Researcher: The target is a polyketide cyclase from Cyanophyceae, and the starting design is a 93-residue helical minibinder.

Target: MTKYNFITTWIIEAPREKVWSAIINYPTWPSWWKYVKSVIPVQESHRFTWTTPLLYQLAFDSQITRIEPPKLMELVAKGDVDGIGLWELESVETGTLVRYTWTVETTKLWMNILALLIRPLMEWNHNVIMQEGGEALARLLDAKLISAQAGNKF

Starting binder: EEEDFFELLEENPEAFVELIYELMIKAAKLAKNEDELEDVLEGFIIVGQFVLKYLKKNGKPNYSEVKKLFKELFEKFKKEVERIREERERERR

Folding the sequences together gives this model.
Amino acid sequence: MTKYNFITTWIIEAPREKVWSAIINYPTWPSWWKYVKSVIPVQESHRFTWTTPLLYQLAFDSQITRIEPPKLMELVAKGDVDGIGLWELESVETGTLVRYTWTVETTKLWMNILALLIRPLMEWNHNVIMQEGGEALARLLDAKLISAQAGNKF
Amino acid sequence: EEEDFFELLEENPEAFVELIYELMIKAAKLAKNEDELEDVLEGFIIVGQFVLKYLKKNGKPNYSEVKKLFKELFEKFKKEVERIREERERERR
Repeated sequence: MTKYNFITTWIIEAPREKVWSAIINYPTWPSWWKYVKSVIPVQESHRFTWTTPLLYQLAFDSQITRIEPPKLMELVAKGDVDGIGLWELESVETGTLVRYTWTVETTKLWMNILALLIRPLMEWNHNVIMQEGGEALARLLDAKLISAQAGNKF
Repeated sequence: EEEDFFELLEENPEAFVELIYELMIKAAKLAKNEDELEDVLEGFIIVGQFVLKYLKKNGKPNYSEVKKLFKELFEKFKKEVERIREERERERR
């Protein structure tokens, strides 16, 4: 099993409450987040379908496992990858700091065999998704994306 | 990091594609069942398509040669996958 731990930090020049409201309304993500193709209710979960920068589709079912408005939402994901997404929001002098931690395990054999070769490709793929997401969220809120930074760990 | 991956791809894309082929052959031989074999086939296509699109988008002069090499290696790969399937069918009898 290959494990990735992606951490992205956005600083968005908007009140935390506005940023929070946009993020927790994940059924609307396809309307503003380029790489989110659809978010559809499936029983007690939602099926997220992504068309990634690598030009393949990725689908998983997610549901909230923790929520502390307006500062924390954690979702579990099961499907093409298994993972945990953690959104953390903090008010800062220039607006809102958003930390997104995406902890994912690959179950596909080719990903595990190719891990050393493709890890930078997977990092690139994730970072492109998150950079565009931060830019798009800022546009949605009529705000400035002050920074977007990535830190990735095994 | 990301830069190392793209630097290797740009500096010697033929060697990069050959490395992918060798690792994907290894993955196919380790596959335990048909689902894992299909996943390996999909993985080869995904990575290959990205490489070709990247080289084309960036106007690399060796795009045609890399595309030809990838197609040849993918055909060889598909034949190896079929050979693995045939061996597994014989072992079940």

What is the site like?

Modeller: It is mostly hydrophobic. Target helices supply L109, W110, I113, L114, L116, L117, I118, L121, M122 and W124, while loops add P53, L54, L55, Y56 and K108. All structures and binding changes here are computed predictions, not measurements.

Researcher: In the binder's second helix, A27 rests against target I113. What does A27L do?

Modeller: It makes a poorer predicted binder, so alanine stays. The mutant has no reliably modelled position on the target, which leaves the cause unclear.

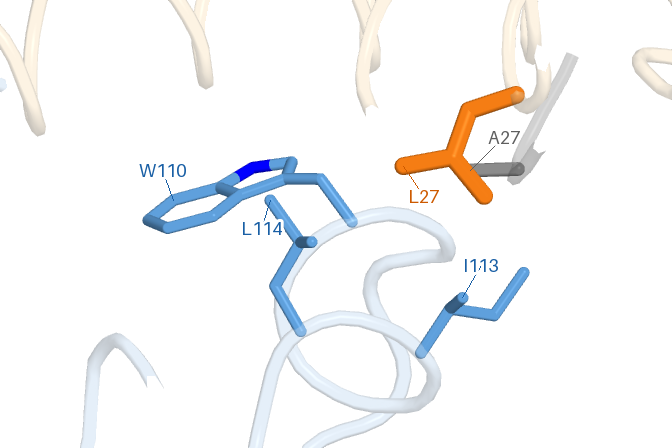
A27L near target W110, I113 and L114, with the old side chain gray, the new one orange and target residues blue. Dashes in these pictures mark polar contacts in a single prediction; a bond that most other predictions lack is treated as absent in the text.

Researcher: What about F5I, A27Y and K53I together? F5 contacts target P120 and L121, A27 meets I113, and K53 grazes L55.

Modeller: Predicted binding is about the same, and the starting design is kept. I5 meets target L117, Y27 keeps I113, and I53 lies against L54 and L55. Elsewhere, gains such as binder V47 reaching target I118 may offset losses such as binder M24 leaving target W110. Tyrosine is tolerated here, so size alone probably doesn't explain A27L.

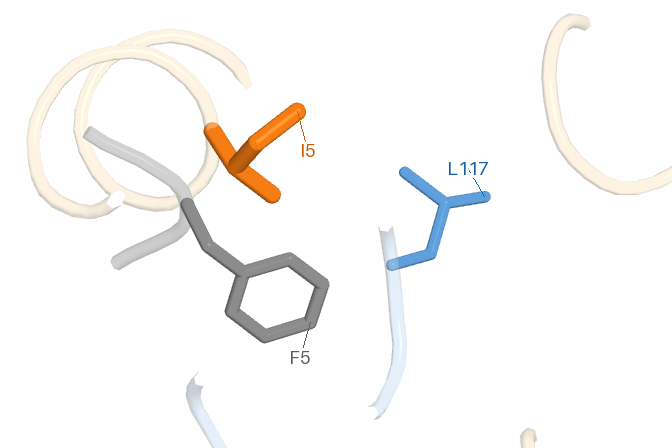
F5I beside target L117, with the old binder laid onto the new pose.

Researcher: Binder E36, in helix 3, only brushes target L109. How does E36F fare?

Modeller: That mutant is a poorer predicted binder and is dropped. Its placement is too uncertain to say what the ring touches or why it does worse.

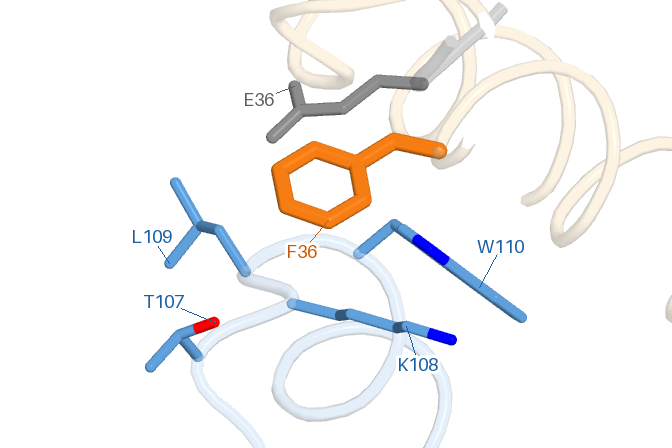
E36F with target T107, K108, L109 and W110.

Researcher: Further along that helix, F50 sits against target L54, L121 and W124. What happens with F50M?

Modeller: This is a much better predicted binder and becomes the best design so far. M50 keeps target L54 and L121 and trades W124 for L55. Binder L30, V47 and K53 gain target L109, L114 and L54 respectively, though binder I46 leaves Y56. Flexible methionine probably fits among these leucines more easily than a rigid ring, letting its neighbours settle.

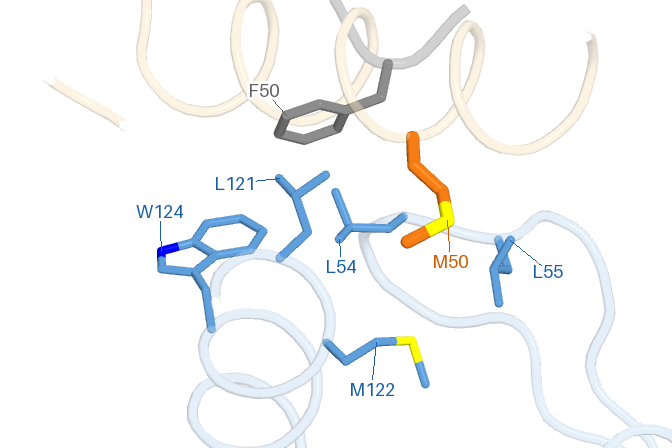
F50M among target L54, L55, L121, M122 and W124.

Researcher: And the same swap in helix 2, F16M? F16 currently just skims target L117.

Modeller: Here the result is a much poorer predicted binder, so F16 stays. M16 does nestle against target L117, but binder L30, M50 and K53 lose their newly gained contacts. The ring may help support the binder's helix arrangement.

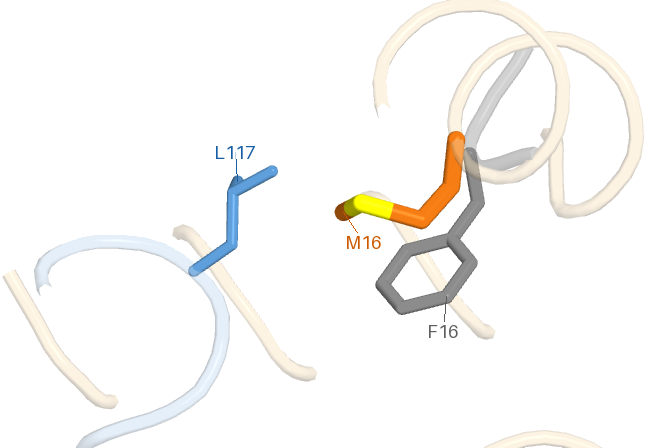
F16M next to target L117.

Researcher: Binder I46, in helix 3, now leans on target W110. What does I46S give?

Modeller: A much poorer predicted binder, which is set aside. S46 still contacts target W110, while binder F5 shifts from target P120 and L121 to L116, and binder L30 loses L109. A small polar serine probably covers the indole ring less well than isoleucine.

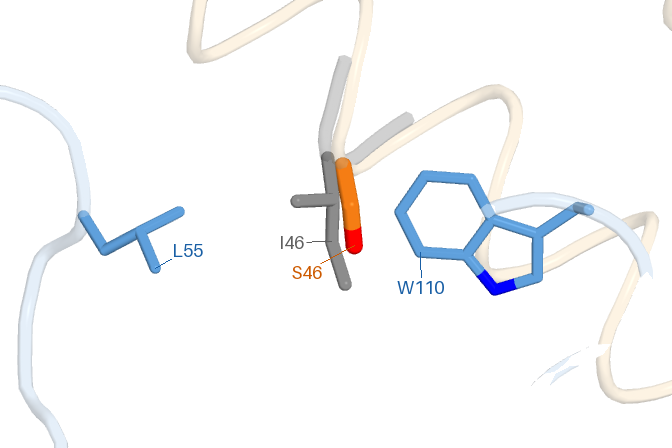
I46S with target L55 and W110.

Researcher: M24 in helix 2 touches target W110 and L114. What about M24F?

Modeller: The mutant is a poorer predicted binder, and methionine is retained. F24 keeps both partners, and target W110 gains contact with binder A27 and a backbone hydrogen bond with binder D39. However, binder L30 and V47 lose target L109 and L114, suggesting that the stiff ring disturbs nearby packing.

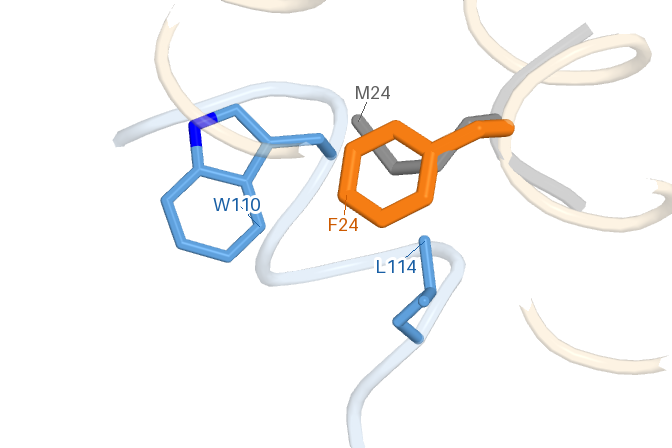
M24F beside target W110 and L114.

Researcher: Binder E2, in helix 1, lies near another negative charge, target E123. Does E2K matter?

Modeller: Predicted binding is essentially unchanged, so E2 remains. K2 only brushes target P120. Any repulsion at this end of the helix probably costs little.

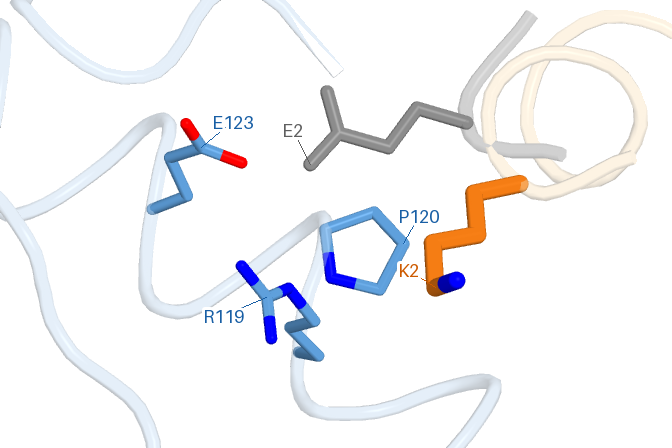
E2K near target R119, P120 and E123.

Researcher: N58 in helix 3 makes glancing contact with target W124. How does N58Q do?

Modeller: It yields a better predicted binder and is carried forward with F50M. Q58 still only grazes target W124, so its own contacts don't explain the gain. Binder L9 and F16 now engage target L121 and L117, and binder F5 moves from P120 and L121 to L116, so the benefit may be indirect.

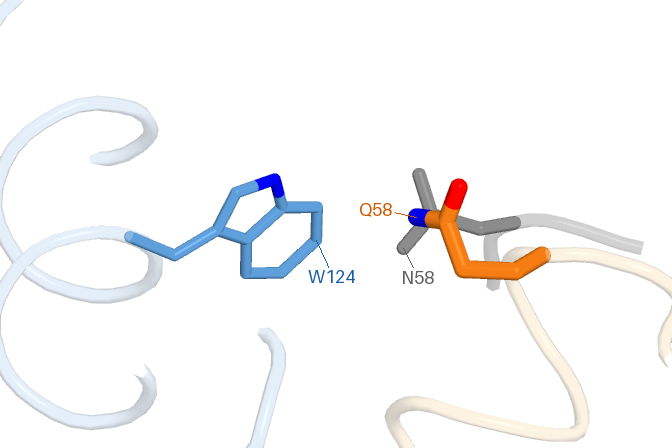
N58Q next to target W124.

Researcher: What does M24F do in this background, where M24 still meets target W110 and L114?

Modeller: This time it is a much poorer predicted binder, and M24 stays. F24 holds the same partners, but binder V47 again loses target L114, while binder L9 and M50 lose L121 and L55. Both results suggest that this position needs methionine's flexibility.

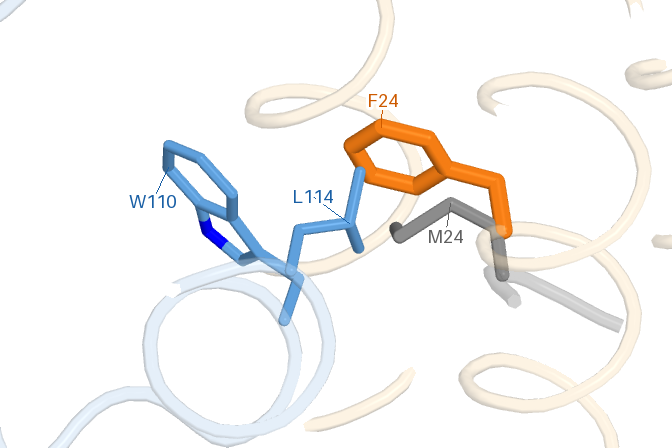
M24F with target W110 and L114.

Researcher: Suppose F5A, A27Y and G43W are combined. F5 lies on target L116 and L117, A27 skims L109 and I113, and G43 grazes W110.

Modeller: Together they make a much poorer predicted binder, and none is kept. A5 retains only target L117, Y27 meets W110 and I113, and W43 also presses on W110. Binder I46 and V47 lose that tryptophan, so the new rings may displace existing packing, but no single mutation can be blamed.

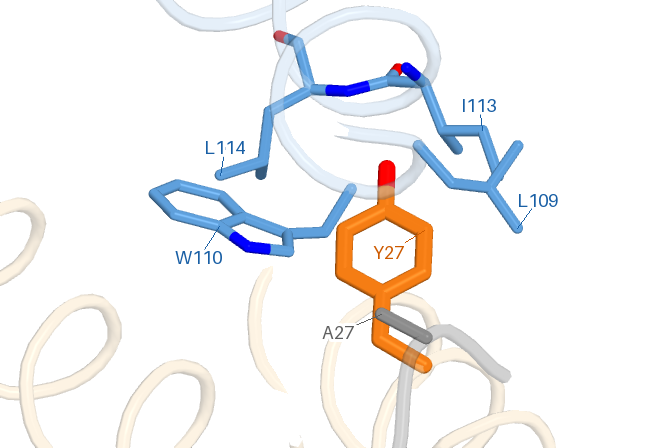
A27Y among target L109, W110, I113 and L114.

Researcher: How about E2K, K53R and S64D? E2 now forms a salt bridge with target R119, K53 contacts target L54, and S64 in helix 4 has no stable target partner.

Modeller: The mutant is a comparable predicted binder, so the best design so far stands. K2 meets target L116. R53 lies against target L54 and Y56 and hydrogen-bonds to the backbone of target T52 and P53. Those bonds may balance the lost salt bridge, or neither may matter much.

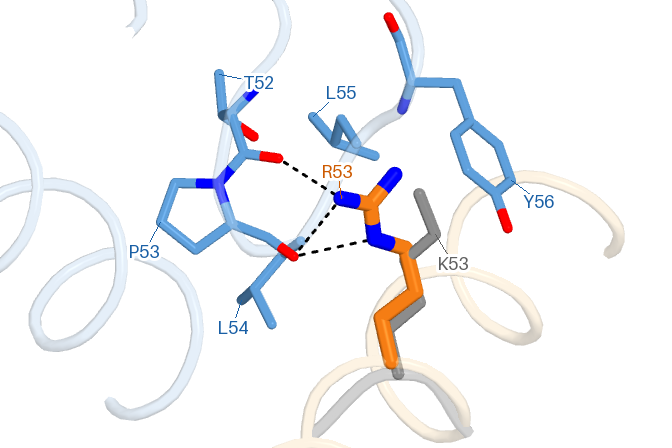
K53R beside target T52, P53, L54, L55 and Y56.

Researcher: And L9Y, A31S and V40T? L9 rests on target L121, loop residue A31 brushes L109, and V40 in helix 3 brushes L109 and W110.

Modeller: That combination is a better predicted binder, and all three join the best design so far. Y9 has no lasting target contact, while S31 and T40 only graze target L109 and W110 respectively. Binder F6 moves from target P120 onto L117 and L121, and binder I20 replaces binder L19 against L117. This repacking may explain the gain, though the mutations' separate effects are unknown.

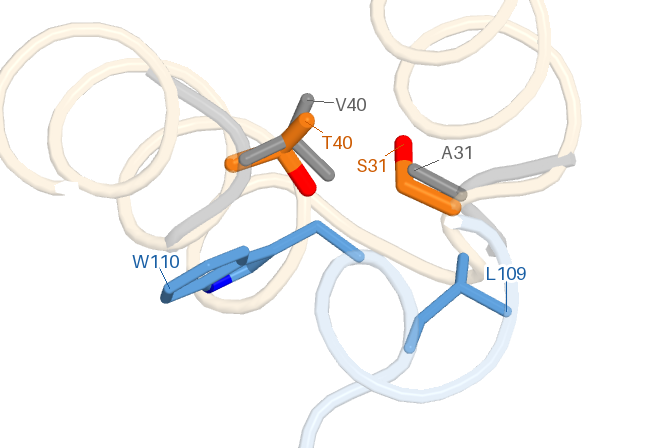
V40T and A31S near target L109 and W110.

Researcher: Binder M50 now sits against target L55 and L121. What if M50F restores the ring?

Modeller: Reverting gives a much poorer predicted binder, so M50 is kept. F50 touches target L54 and L121, binder F6 and V47 lose L121 and L114, and binder D39 loses its hydrogen bond to target W110. This supports the idea that a pliable side chain here helps the wider interface fit.

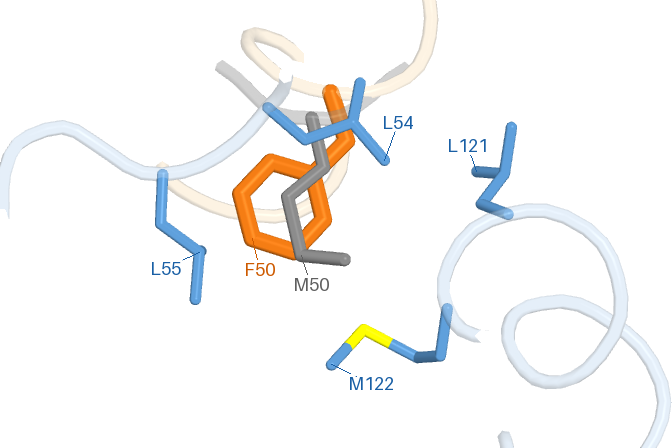
M50F with target L54, L55, L121 and M122.

Researcher: What comes of E2K, I20M and G48A? E2 skims target L116, I20 contacts L117, and G48 has no consistent target contact.

Modeller: A much poorer predicted binder results, and all three are discarded. M20 keeps target L117, while K2 and A48 have no stable target partner. Binder L19 and L23 gain target L117, but binder F6 loses it, and binder Q49 and M50 lose target L55. Changed shape at position 20 or added bulk at 48 could shift the helices, but neither is isolated.

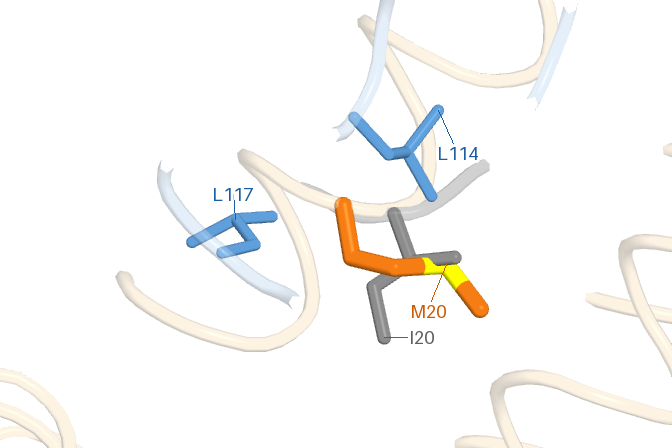
I20M beside target L114 and L117.

Researcher: Binder I46 still lies against target W110. How does I46S fare now?

Modeller: Once more it is a much poorer predicted binder, so isoleucine stays. Serine keeps touching target W110, but binder V47 loses it, and binder F6 leaves target L117 and L121. Hydrophobic bulk here seems to steady the surrounding interface.

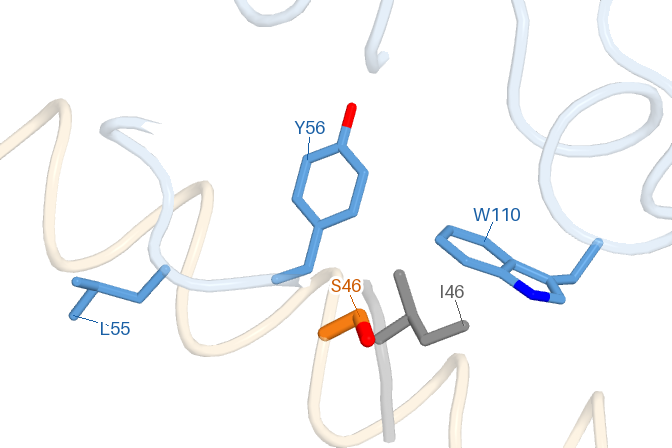
I46S near target L55, Y56 and W110.

Researcher: K57 in helix 3 contacts target P53 and W124. What does the charge reversal K57E do?

Modeller: It produces a poorer predicted binder and is not adopted. E57 keeps target W124 but loses P53, and binder Q49 and M50 come off target L55. Lysine's longer hydrocarbon stem may span the proline and tryptophan better, although charge could also contribute.

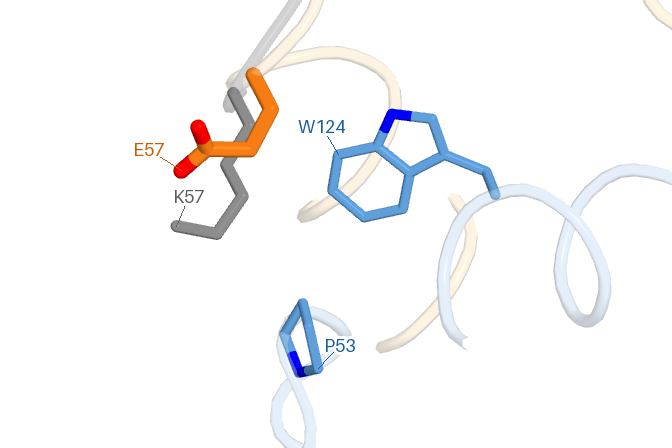
K57E with target P53 and W124.

Researcher: And E2K alone, with E2 just brushing target L116?

Modeller: It is neither a better nor a poorer predicted binder, so E2 stays. K2 makes no persistent target contact. That points toward I20M, G48A or their combination as the trouble in the earlier triple mutant.

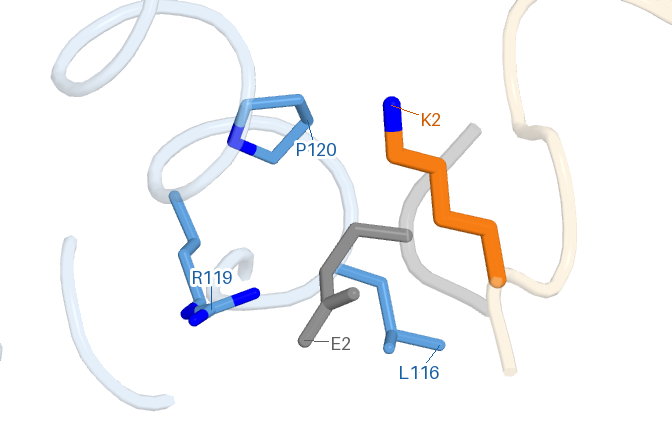
E2K near target L116, R119 and P120.

Researcher: Which design comes out best overall?

Modeller: The one carrying L9Y, A31S, V40T, F50M and N58Q. It is a much better predicted binder than the start, with a confidently modelled interface.

Its sequence: EEEDFFELYEENPEAFVELIYELMIKAAKLSKNEDELEDTLEGFIIVGQMVLKYLKKQGKPNYSEVKKLFKELFEKFKKEVERIREERERERR

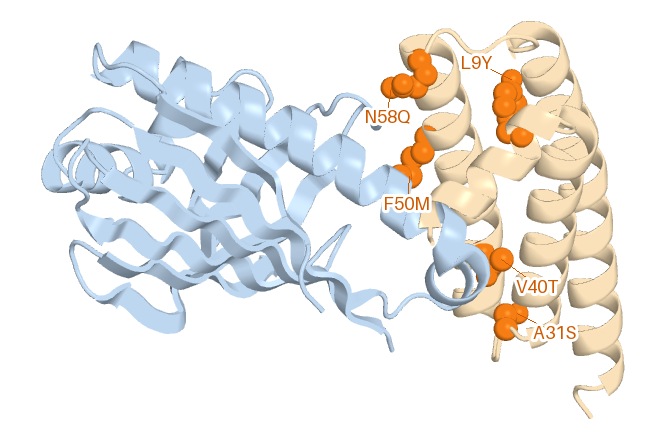
The final complex, with the target pale blue, the binder pale orange and side chains that differ from the start as orange spheres.

Researcher: So what does this target want from a binder?

Modeller: The predictions favor a broad, well-fitted hydrophobic face. Binder F5, F6, F16, I20 and V51 gather around target L117, while binder L23, M24, A27, I46 and V47 cover the W110, I113 and L114 patch. Binder M50 bridges target L55 and L121, and binder Y54 covers L121 and W124. The binder's acidic D39 adds a salt bridge to target K108 and a hydrogen bond to W110.

The clearest predicted preferences on the binder are flexible methionine at 24 and 50, phenylalanine at 16, hydrophobic isoleucine at 46, lysine over glutamate at 57, and glutamine over asparagine at 58. Charge at position 2 matters little. The predictions argue against phenylalanine at 24, 36 or 50, leucine at 27 and serine at 46, and more tentatively against crowding target W110 with extra rings.